The surface this nanobody covered was built mostly from strands, with aromatic and aliphatic side chains set among small polar ones and a few loop residues. It belonged to a DUF4325 domain-containing protein from a Candidatus Nealsonbacteria bacterium. Every structure and binding outcome here was computed, and none was measured.

The target sequence: MTIIIRKLDNTENEYLAYTKSLCGKSTYFLYFEDNIWGAVTLHKFIEMLENFFEQDKAKVIIGDKSLTVKNKMVLDLIKKDQDEC

The starting nanobody: QVQLVETGGGLVQAGGSLRLSCAASGNIFNIINMGWYRQAPGKQRELVAAIFENGYIFYADSVQGRFTISRDNAKNAVYLQMNSLTPEDTAVYFCNANQLLGVRTPSHANYWGQGTQVTVSS

Structure prediction before any mutation:
């Protein structure tokens, strides 16, 4: 699964992403800043993710769906996906 | 060292279509994503579309529904089908690949093609 996270206010054009390889052998934590994707550790991803939430909420994109979620829910979704392979 | 070569740019009338191609060669292991970016004169480079290793696709809002990114893993190539073109789509289009170089202390490299000009006339 791939999860895209953005701030509720999308003015800065910044994204975080979790993505898992086909069949789940590898996972990647990514950020989009200055109009380019980069890779980060899980530790750095969690740190950046905390700065993404306004009033404990952010926008999550999965496939073609967009949801407003709390910080805890993002980490729970990632954990569930990591366990499903 | 990854080399990217774009083809398929050109001049097209508004409402027309173009298909861009990007072939990757060299040390092409551990590519996290590939994508298309564009830069119009006097503007910052912007993401158009990206395709991730697992097949997930991300589009910029301005091209959603008009552009389609696809991949041929056997050829290590990505494509951008551009439909319903408008003069605002005029730009140099760049192919990009993001390669993971290390896992424990993750590092990555971004590789860029030289770009292909797309011009949409009214």
């Amino acid at each position: 699964m791939t999860i895209i996270i953005r701030k509720l206010d999308n003015t800065e054009n910044e994204y975080l992403a979790y993505t898992k390889s086909l069949c789940g052998k590898s996972t990647y934590f990514l950020y989009f800043e200055d109009n380019i994707w980069g890779a980060v550790t899980l530790h750095k991803f969690i740190e950046m993710l905390e700065n993404f939430f306004e009033q404990d909420k952010a926008k999550v994109i999965i496939g073609d769906k967009s949801l407003t979620v709390k910080n805890k829910m993002v980490l729970d979704l990632i954990k569930k996906d990591q366990d499903e392979c | 060292q990854v080399q990217l070569v774009e083809t398929g740019g050109g001049l097209v009338q508004a409402g027309g279509s173009l298909r861009l191609s990007c072939a990757a060669s060299g040390n092409i292991f551990n590519i996290i994503n590939m994508g298309w970016y564009r830069q119009a004169p006097g503007k910052q480079r912007e993401l158009v579309a990206a395709i991730f290793e697992n097949g997930y696709i991300f589009y910029a809002d301005s091209v959603q529904g008009r552009f389609t990114i696809s991949r041929d893993n056997a050829k290590n190539a990505v494509y951008l089908q551009m439909n319903s073109l408008t003069p605002e789509d005029t730009a140099v289009y760049f192919c990009n690949a993001n390669q993971l170089l290390g896992v424990r202390t993750p590092s990555h490299a971004n590789y860029w093609g030289q770009g292909t000009q797309v011009t949409v006339s009214s």

We will number each chain sequentially, rather than by an antibody scheme. At the start, the binder's CDR2 lay against target residues including Thr2, Ile4, Tyr15, Thr19 and Trp37. CDR1 met target Tyr28 and Leu30, while CDR3 ran along the target from Ile36 to Thr41. A script chose the substitutions and made them on the best design so far, which we will call the working design.

## Trial 1: N33S/P106F

It seemed from the prediction that N33S/P106F was unfavorable to binding. In CDR1, Asn33 had grazed target Leu30 and Trp37, and in CDR3, Pro106 had rested on target Val40 and Thr41. The variant could not be placed reliably, so its contacts were unknown, and the pair was dropped.

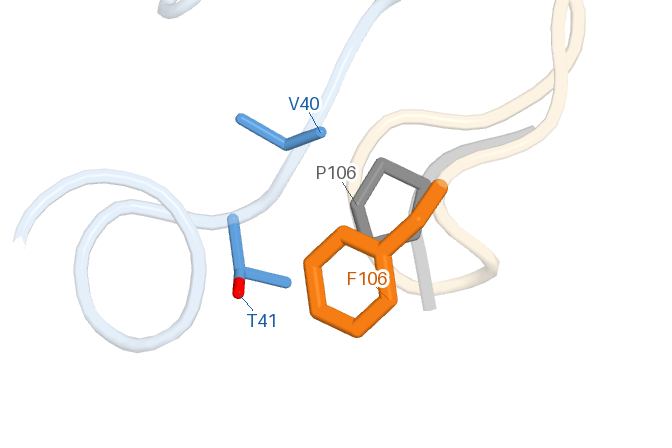
P106F beside target Val40 and Thr41, with the old side chain in gray, the new one in orange and target residues in blue. Throughout, dashed lines are the polar contacts of just the one model drawn; a bond that most other predictions lack is treated as absent in the text.

## Trial 2: N33S

With N33S alone, the binder was predicted to grip the target worse. Again no dependable pose emerged. Serine is shorter than asparagine, but Asn33's faint contact with target Leu30 and Trp37 hardly explained the loss. The starting design stayed.

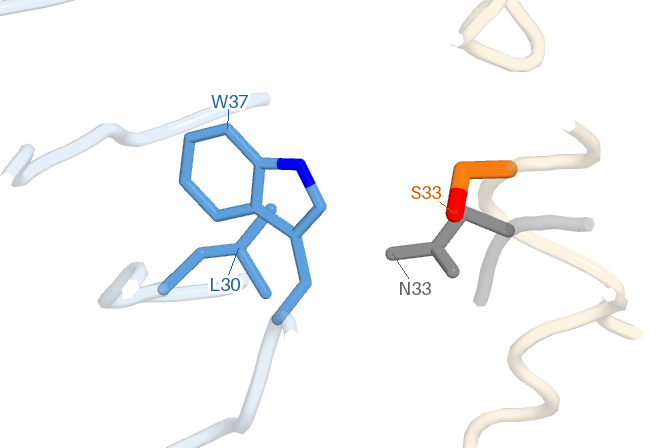
N33S near target Leu30 and Trp37.

## Trial 3: N54W/N110V

In the N54W/N110V variant, predicted recognition was poorer than in the working design. Asn54 in CDR2 had hydrogen-bonded to target Thr2, Thr19 and the Lys20 backbone, while Asn110 in CDR3 had touched target Ile36. Tryptophan may have been too bulky for the polar site around Asn54, but without a reliable pose or separate tests, the cause remained open.

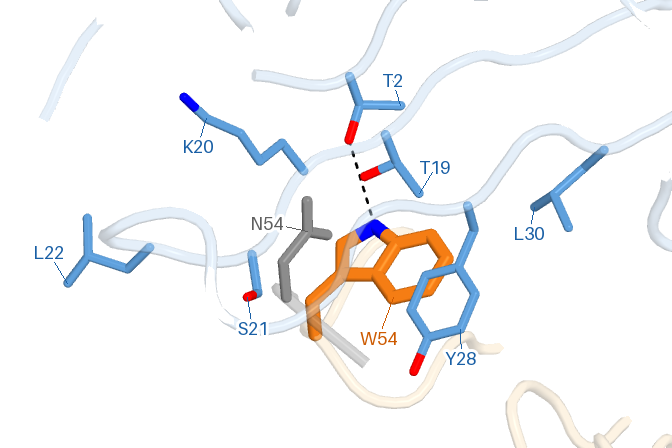
N54W among target Thr2, Thr19, Lys20 and Ser21.

## Trial 4: N98I/L101P

For N98I/L101P, the direction of predicted binding was sharply upward. In CDR3, Asn98 had hydrogen-bonded to the backbone of target Trp37, whereas Ile98 packed against Trp37 and Gly38. Binder position 101 made no lasting contact as either leucine or proline.

Elsewhere, the binder's framework Tyr37 gained packing with target Ile36 and a hydrogen bond to the target Trp37 backbone, and binder Asn33 settled onto target Leu30. Binder Arg45, Pro106 and His108 lost contact with target Asn35, Thr41 and Gly38, respectively. Plausibly, isoleucine supplied nonpolar packing while tyrosine took over the backbone bond, though proline may also have stiffened the loop. Neither substitution was tested alone, and both entered the working design.

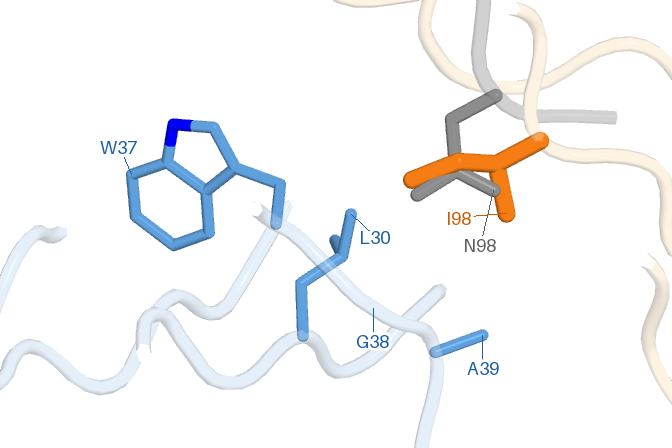
N98I beside target Trp37, Gly38 and Ala39.

## Trial 5: A50P/Y56V

The A50P/Y56V variant was predicted to bind far worse. In CDR2, Ala50 had brushed target Trp37, and Tyr56 had covered target Thr2 and Ile4. The new complex was too uncertain to read. Proline could have distorted the backbone, or valine could have lacked the ring's reach.

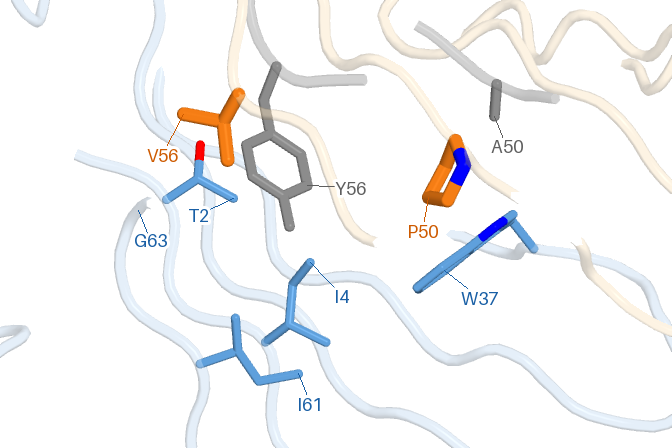
A50P/Y56V with target Thr2, Ile4 and Trp37.

## Trial 6: F58R

It seemed that F58R, placed in the working design, was unfavorable to modelled binding. Phe58 in CDR2 had nestled against target Ile4, Tyr15 and Trp37, and arginine kept only Ile4. Binder Asn54 also lost its bond to target Thr19, although binder Phe52 reached target Thr2 and binder Asn110 bonded to the target Trp37 backbone. A charged, flexible chain was probably a poor substitute for a ring in this hydrophobic patch.

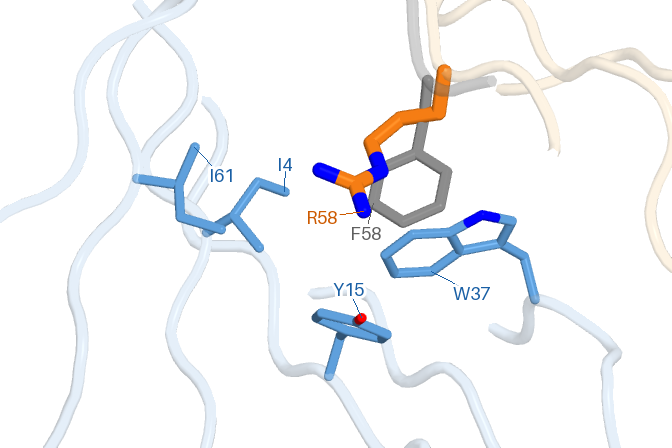
F58R facing target Ile4, Tyr15 and Trp37.

## Trial 7: N33R/I98D

With N33R/I98D, the binder's expected grip was much weaker. Binder Asn33 had lain against target Leu30, and binder Ile98 against target Trp37 and Gly38. No trustworthy pose remained. Both substitutions brought charge to largely nonpolar contacts, where shedding water is costly, so either could have been responsible.

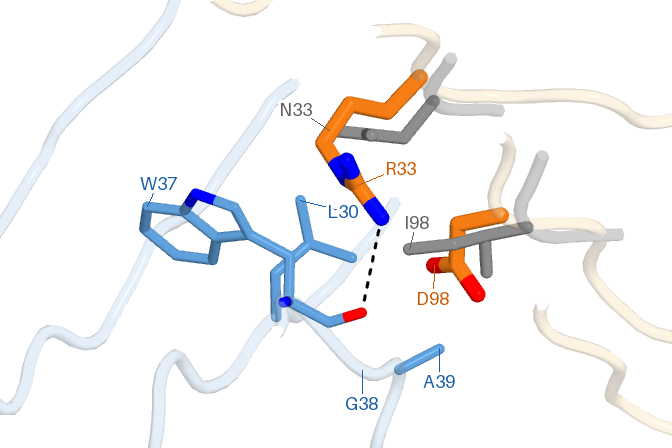
N33R/I98D around target Leu30, Trp37 and Gly38.

## Trial 8: Y56E/L100Q

In the Y56E/L100Q variant, computed recognition was far poorer. Binder Glu56 kept target Thr2 but lost Ile4, while Gln100 in CDR3 met target Tyr28 as leucine had. Binder Phe52 gained target Thr2, and binder Ile98 left target Gly38. Both new side chains were more polar, suggesting that even the surviving contacts offered less hydrophobic burial.

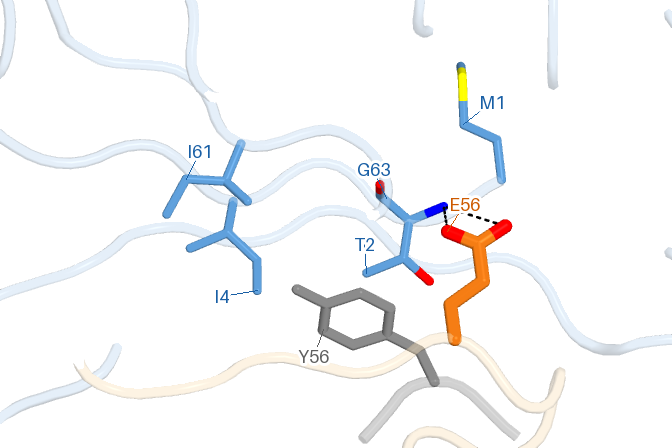
Y56E near target Thr2, Ile4 and Gly63.

## Trial 9: F58M/N110D

For F58M/N110D, predicted binding went steeply downward. Binder Phe58 had engaged target Ile4, Tyr15 and Trp37, while binder Asn110 had only skimmed target Ile36, Trp37 and Gly38. The variant had no convincing placement. Losing the ring, or putting a negative charge near backbone carbonyls, might have accounted for that.

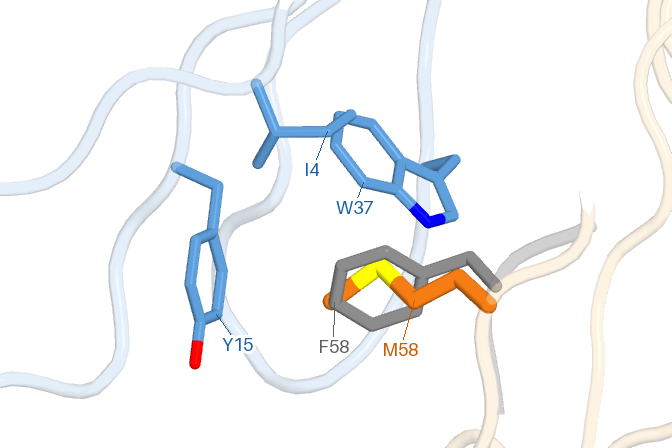
F58M with target Ile4, Tyr15 and Trp37.

## Trial 10: I32T/F52M

The I32T/F52M variant was expected to bind much worse. Ile32 in CDR1 had spanned target Tyr28 and Leu30, but threonine held only Tyr28. Phe52 in CDR2 had covered target Ala17, Thr19, Leu30 and Trp37, but methionine held only Thr19 and Leu30. Binder Asn33, Phe58 and His108 also parted from target Leu30, Ile4 and Ala39, respectively. The packing had thinned widely, though we cannot divide the blame.

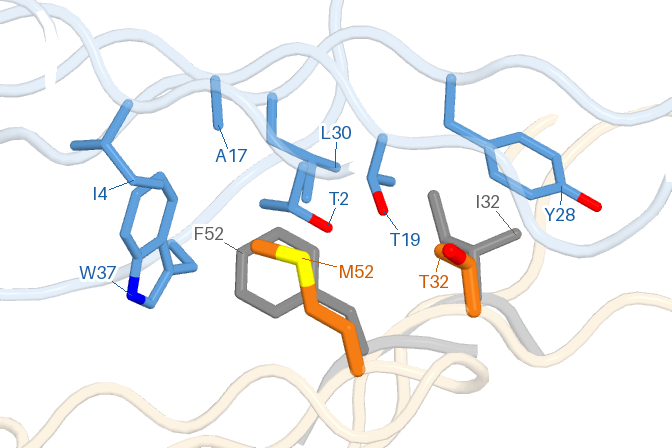
I32T/F52M against target Ala17, Thr19, Tyr28, Leu30 and Trp37.

## Trial 11: I98Y

It seemed that I98Y was strongly unfavorable to predicted binding. Tyrosine kept isoleucine's contacts with target Trp37 and Gly38 and even added a hydrogen bond to the Ala39 backbone. However, binder Tyr37 lost both target Ile36 and its bond to the target Trp37 backbone, and binder Asn33 left target Leu30. The larger ring probably crowded its neighbors, costing more than its new bond returned.

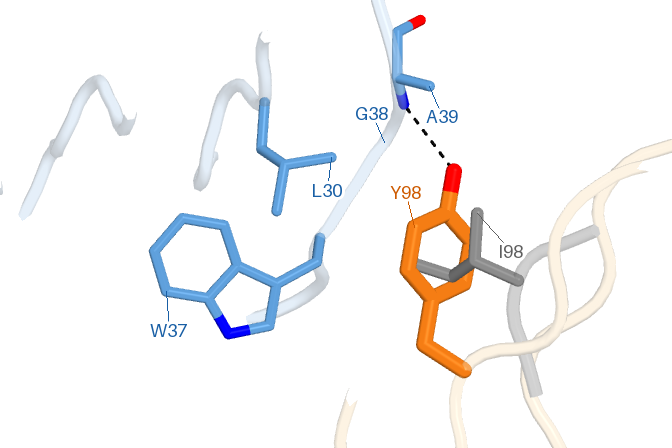
I98Y beside target Trp37, Gly38 and Ala39.

## Trial 12: F58R/V103S

With F58R/V103S, the binder was modelled as gripping the target worse. Binder Arg58 again kept target Ile4 while giving up Tyr15 and Trp37. Position 103 in CDR3 had no persistent contact before or after. The outcome resembled that of F58R alone, so serine offered no evident rescue.

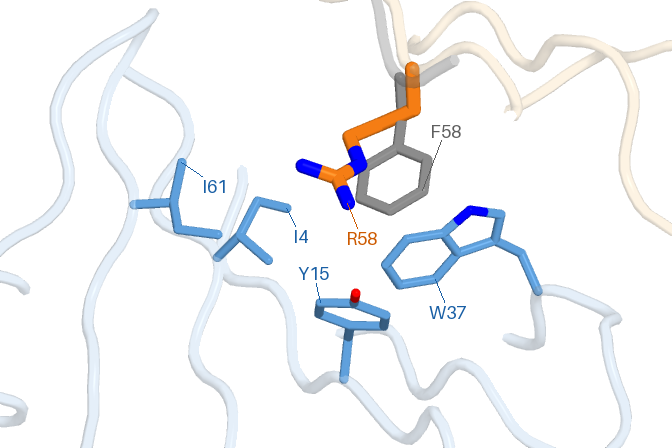
F58R among target Ile4, Tyr15, Trp37 and Ile61.

## Trial 13: F58N/H108R

In the F58N/H108R variant, predicted recognition fell far below that of the working design. Binder Asn58 touched and hydrogen-bonded to target Trp37 but lost Ile4 and Tyr15. Arg108 in CDR3 met target Ala39 as histidine had. Binder Leu47 gained a backbone bond with target Asn35, while binder Asn33 and Phe52 lost target Leu30 and Ala17, respectively. The added hydrogen bonds apparently could not repay the lost packing, though the new charge may also have mattered.

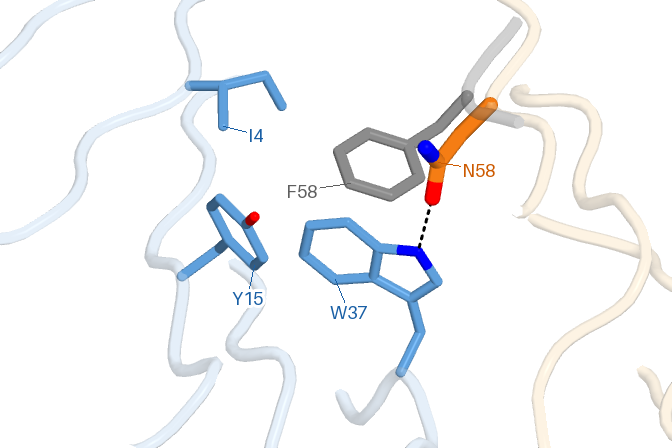
F58N facing target Ile4, Tyr15 and Trp37.

## Trial 14: A50V

For A50V, the direction of computed binding was sharply downward. Binder Ala50 had only just reached target Trp37, and with valine no credible pose was found. A light contact need not mean spare room: this position may have had space only for a small side chain, which would also fit the earlier proline variant.

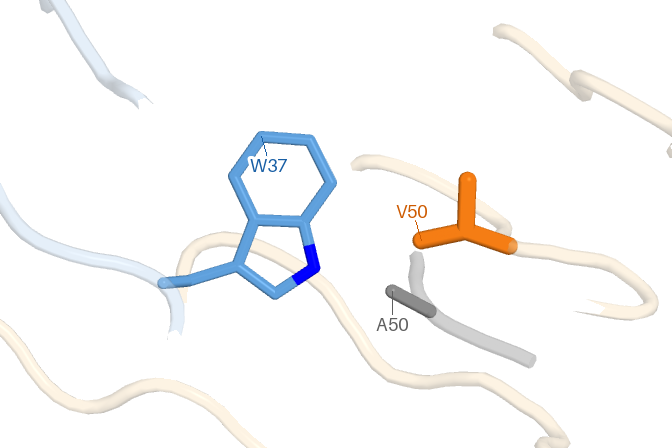
A50V next to target Trp37.

## Trial 15: N54K/F58W

The N54K/F58W variant was predicted to bind far worse. Its placement was uncertain, leaving only the old contacts to guide us. Lysine may have been too long to reproduce binder Asn54's bonds to target Thr2, Thr19 and Lys20. Tryptophan, though aromatic, may have overfilled binder Phe58's place against target Ile4, Tyr15 and Trp37.

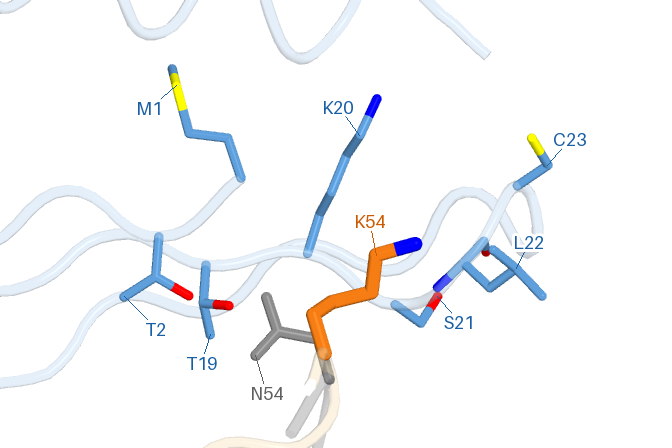
N54K near target Thr2, Thr19 and Lys20.

## Trial 16: F52L

It seemed that F52L was highly unfavorable to modelled binding. Like methionine before it, leucine kept target Thr19 and Leu30 but lost Ala17 and Trp37. Binder Ile32 and Asn33 also came off target Leu30, and binder Glu53 off target Ser21. Being hydrophobic was apparently not enough here, and the broad, flat ring probably supported the surrounding contacts as well.

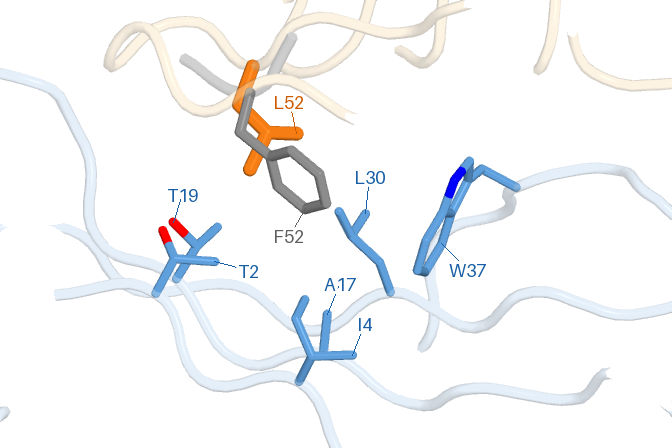
F52L with target Ala17, Thr19, Leu30 and Trp37.

## Trial 17: F52L/P101L

With F52L/P101L, the predicted grip was much weaker. Binder Leu52 again missed target Ala17 and Trp37, and binder Ile32 and Asn33 again lost target Leu30. The restored Leu101, like proline, had no stable target contact. Binder Pro106 regained target Thr41, and binder His108 its bond to the target Ala39 backbone, but these gains did not appear to offset the missing ring.

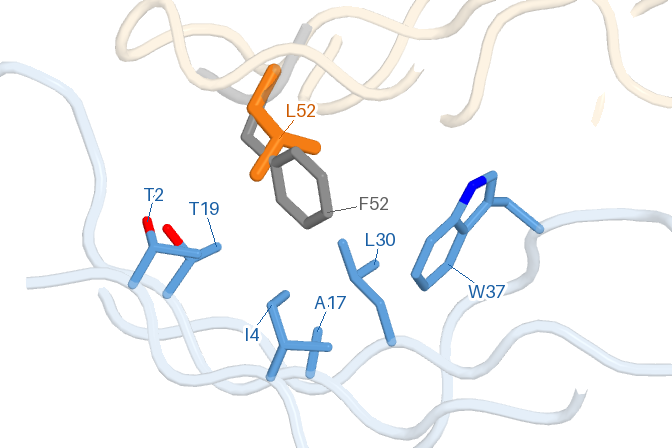
F52L amid target Thr2, Ala17, Thr19, Leu30 and Trp37.

## Trial 18: E53P

In the E53P variant, predicted recognition improved over the working design. Glu53 in CDR2 had rested on target Ser21, whereas proline lay against Thr19 and Tyr28. Binder Asn54 gave up its bonds to target Thr19 and the Lys20 backbone, and binder Asn33 lost target Leu30. Proline's ring often sits well against aromatic side chains, and it may also have steadied the loop enough to outweigh those losses. The substitution was carried forward.

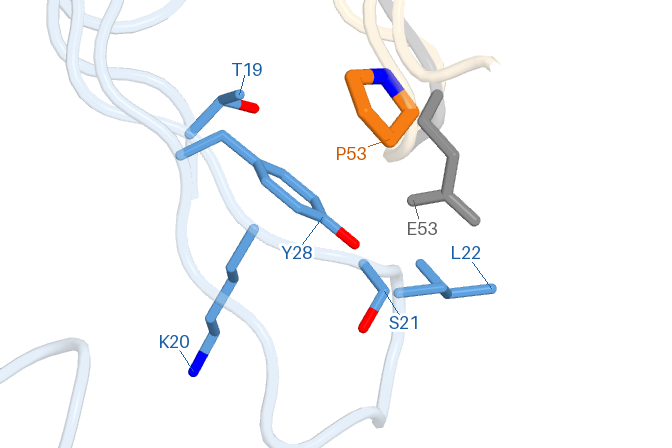
E53P beside target Thr19, Ser21 and Tyr28.

## The resulting design

The best design overall carried E53P/N98I/L101P. It was predicted to bind far better than the starting nanobody, although its modelled interface was only moderately confident.

Its sequence: QVQLVETGGGLVQAGGSLRLSCAASGNIFNIINMGWYRQAPGKQRELVAAIFPNGYIFYADSVQGRFTISRDNAKNAVYLQMNSLTPEDTAVYFCNAIQLPGVRTPSHANYWGQGTQVTVSS

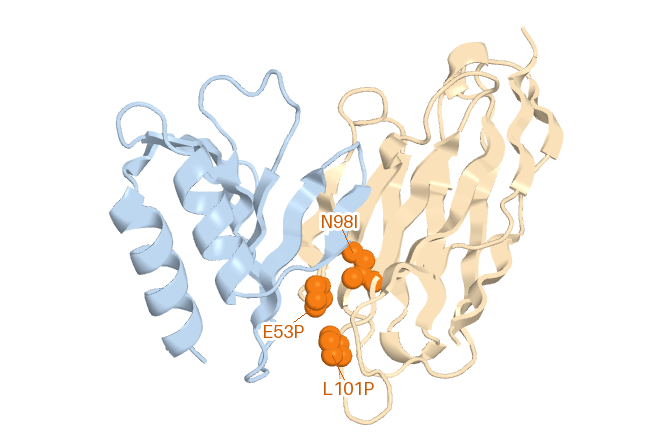
The whole final complex, with the target in pale blue, the binder in pale orange and the E53P/N98I/L101P side chains as orange spheres.

So what did this target want from a binder? The predictions favored close-fitting nonpolar cover around target Trp37, supplied largely by aromatic rings in CDR2. Binder Phe52 reached across target Ala17, Thr19, Leu30 and Trp37, and binder Phe58 met target Ile4, Tyr15 and Trp37. Single substitutions supported keeping both. Binder Tyr56 over target Ile4, and binder Ile32 and Leu100 at target Tyr28, also looked useful, though they were changed only in pairs.

The predictions favored proline at binder position 53 and a medium-sized hydrophobic side chain at 98, the latter gained together with Pro101. Hydrogen bonds accompanied this packing, from binder Tyr37 and Asn110 to the target Trp37 backbone and from binder Asn54 to target Thr2. Binder Ala50 and Asn33 were best left alone despite their sparse contacts.

What the predictions disfavored was extra bulk at binder positions 50 and 98, aliphatic replacements for Phe52, and charged or polar groups on the hydrophobic patches, even when those groups brought a new hydrogen bond.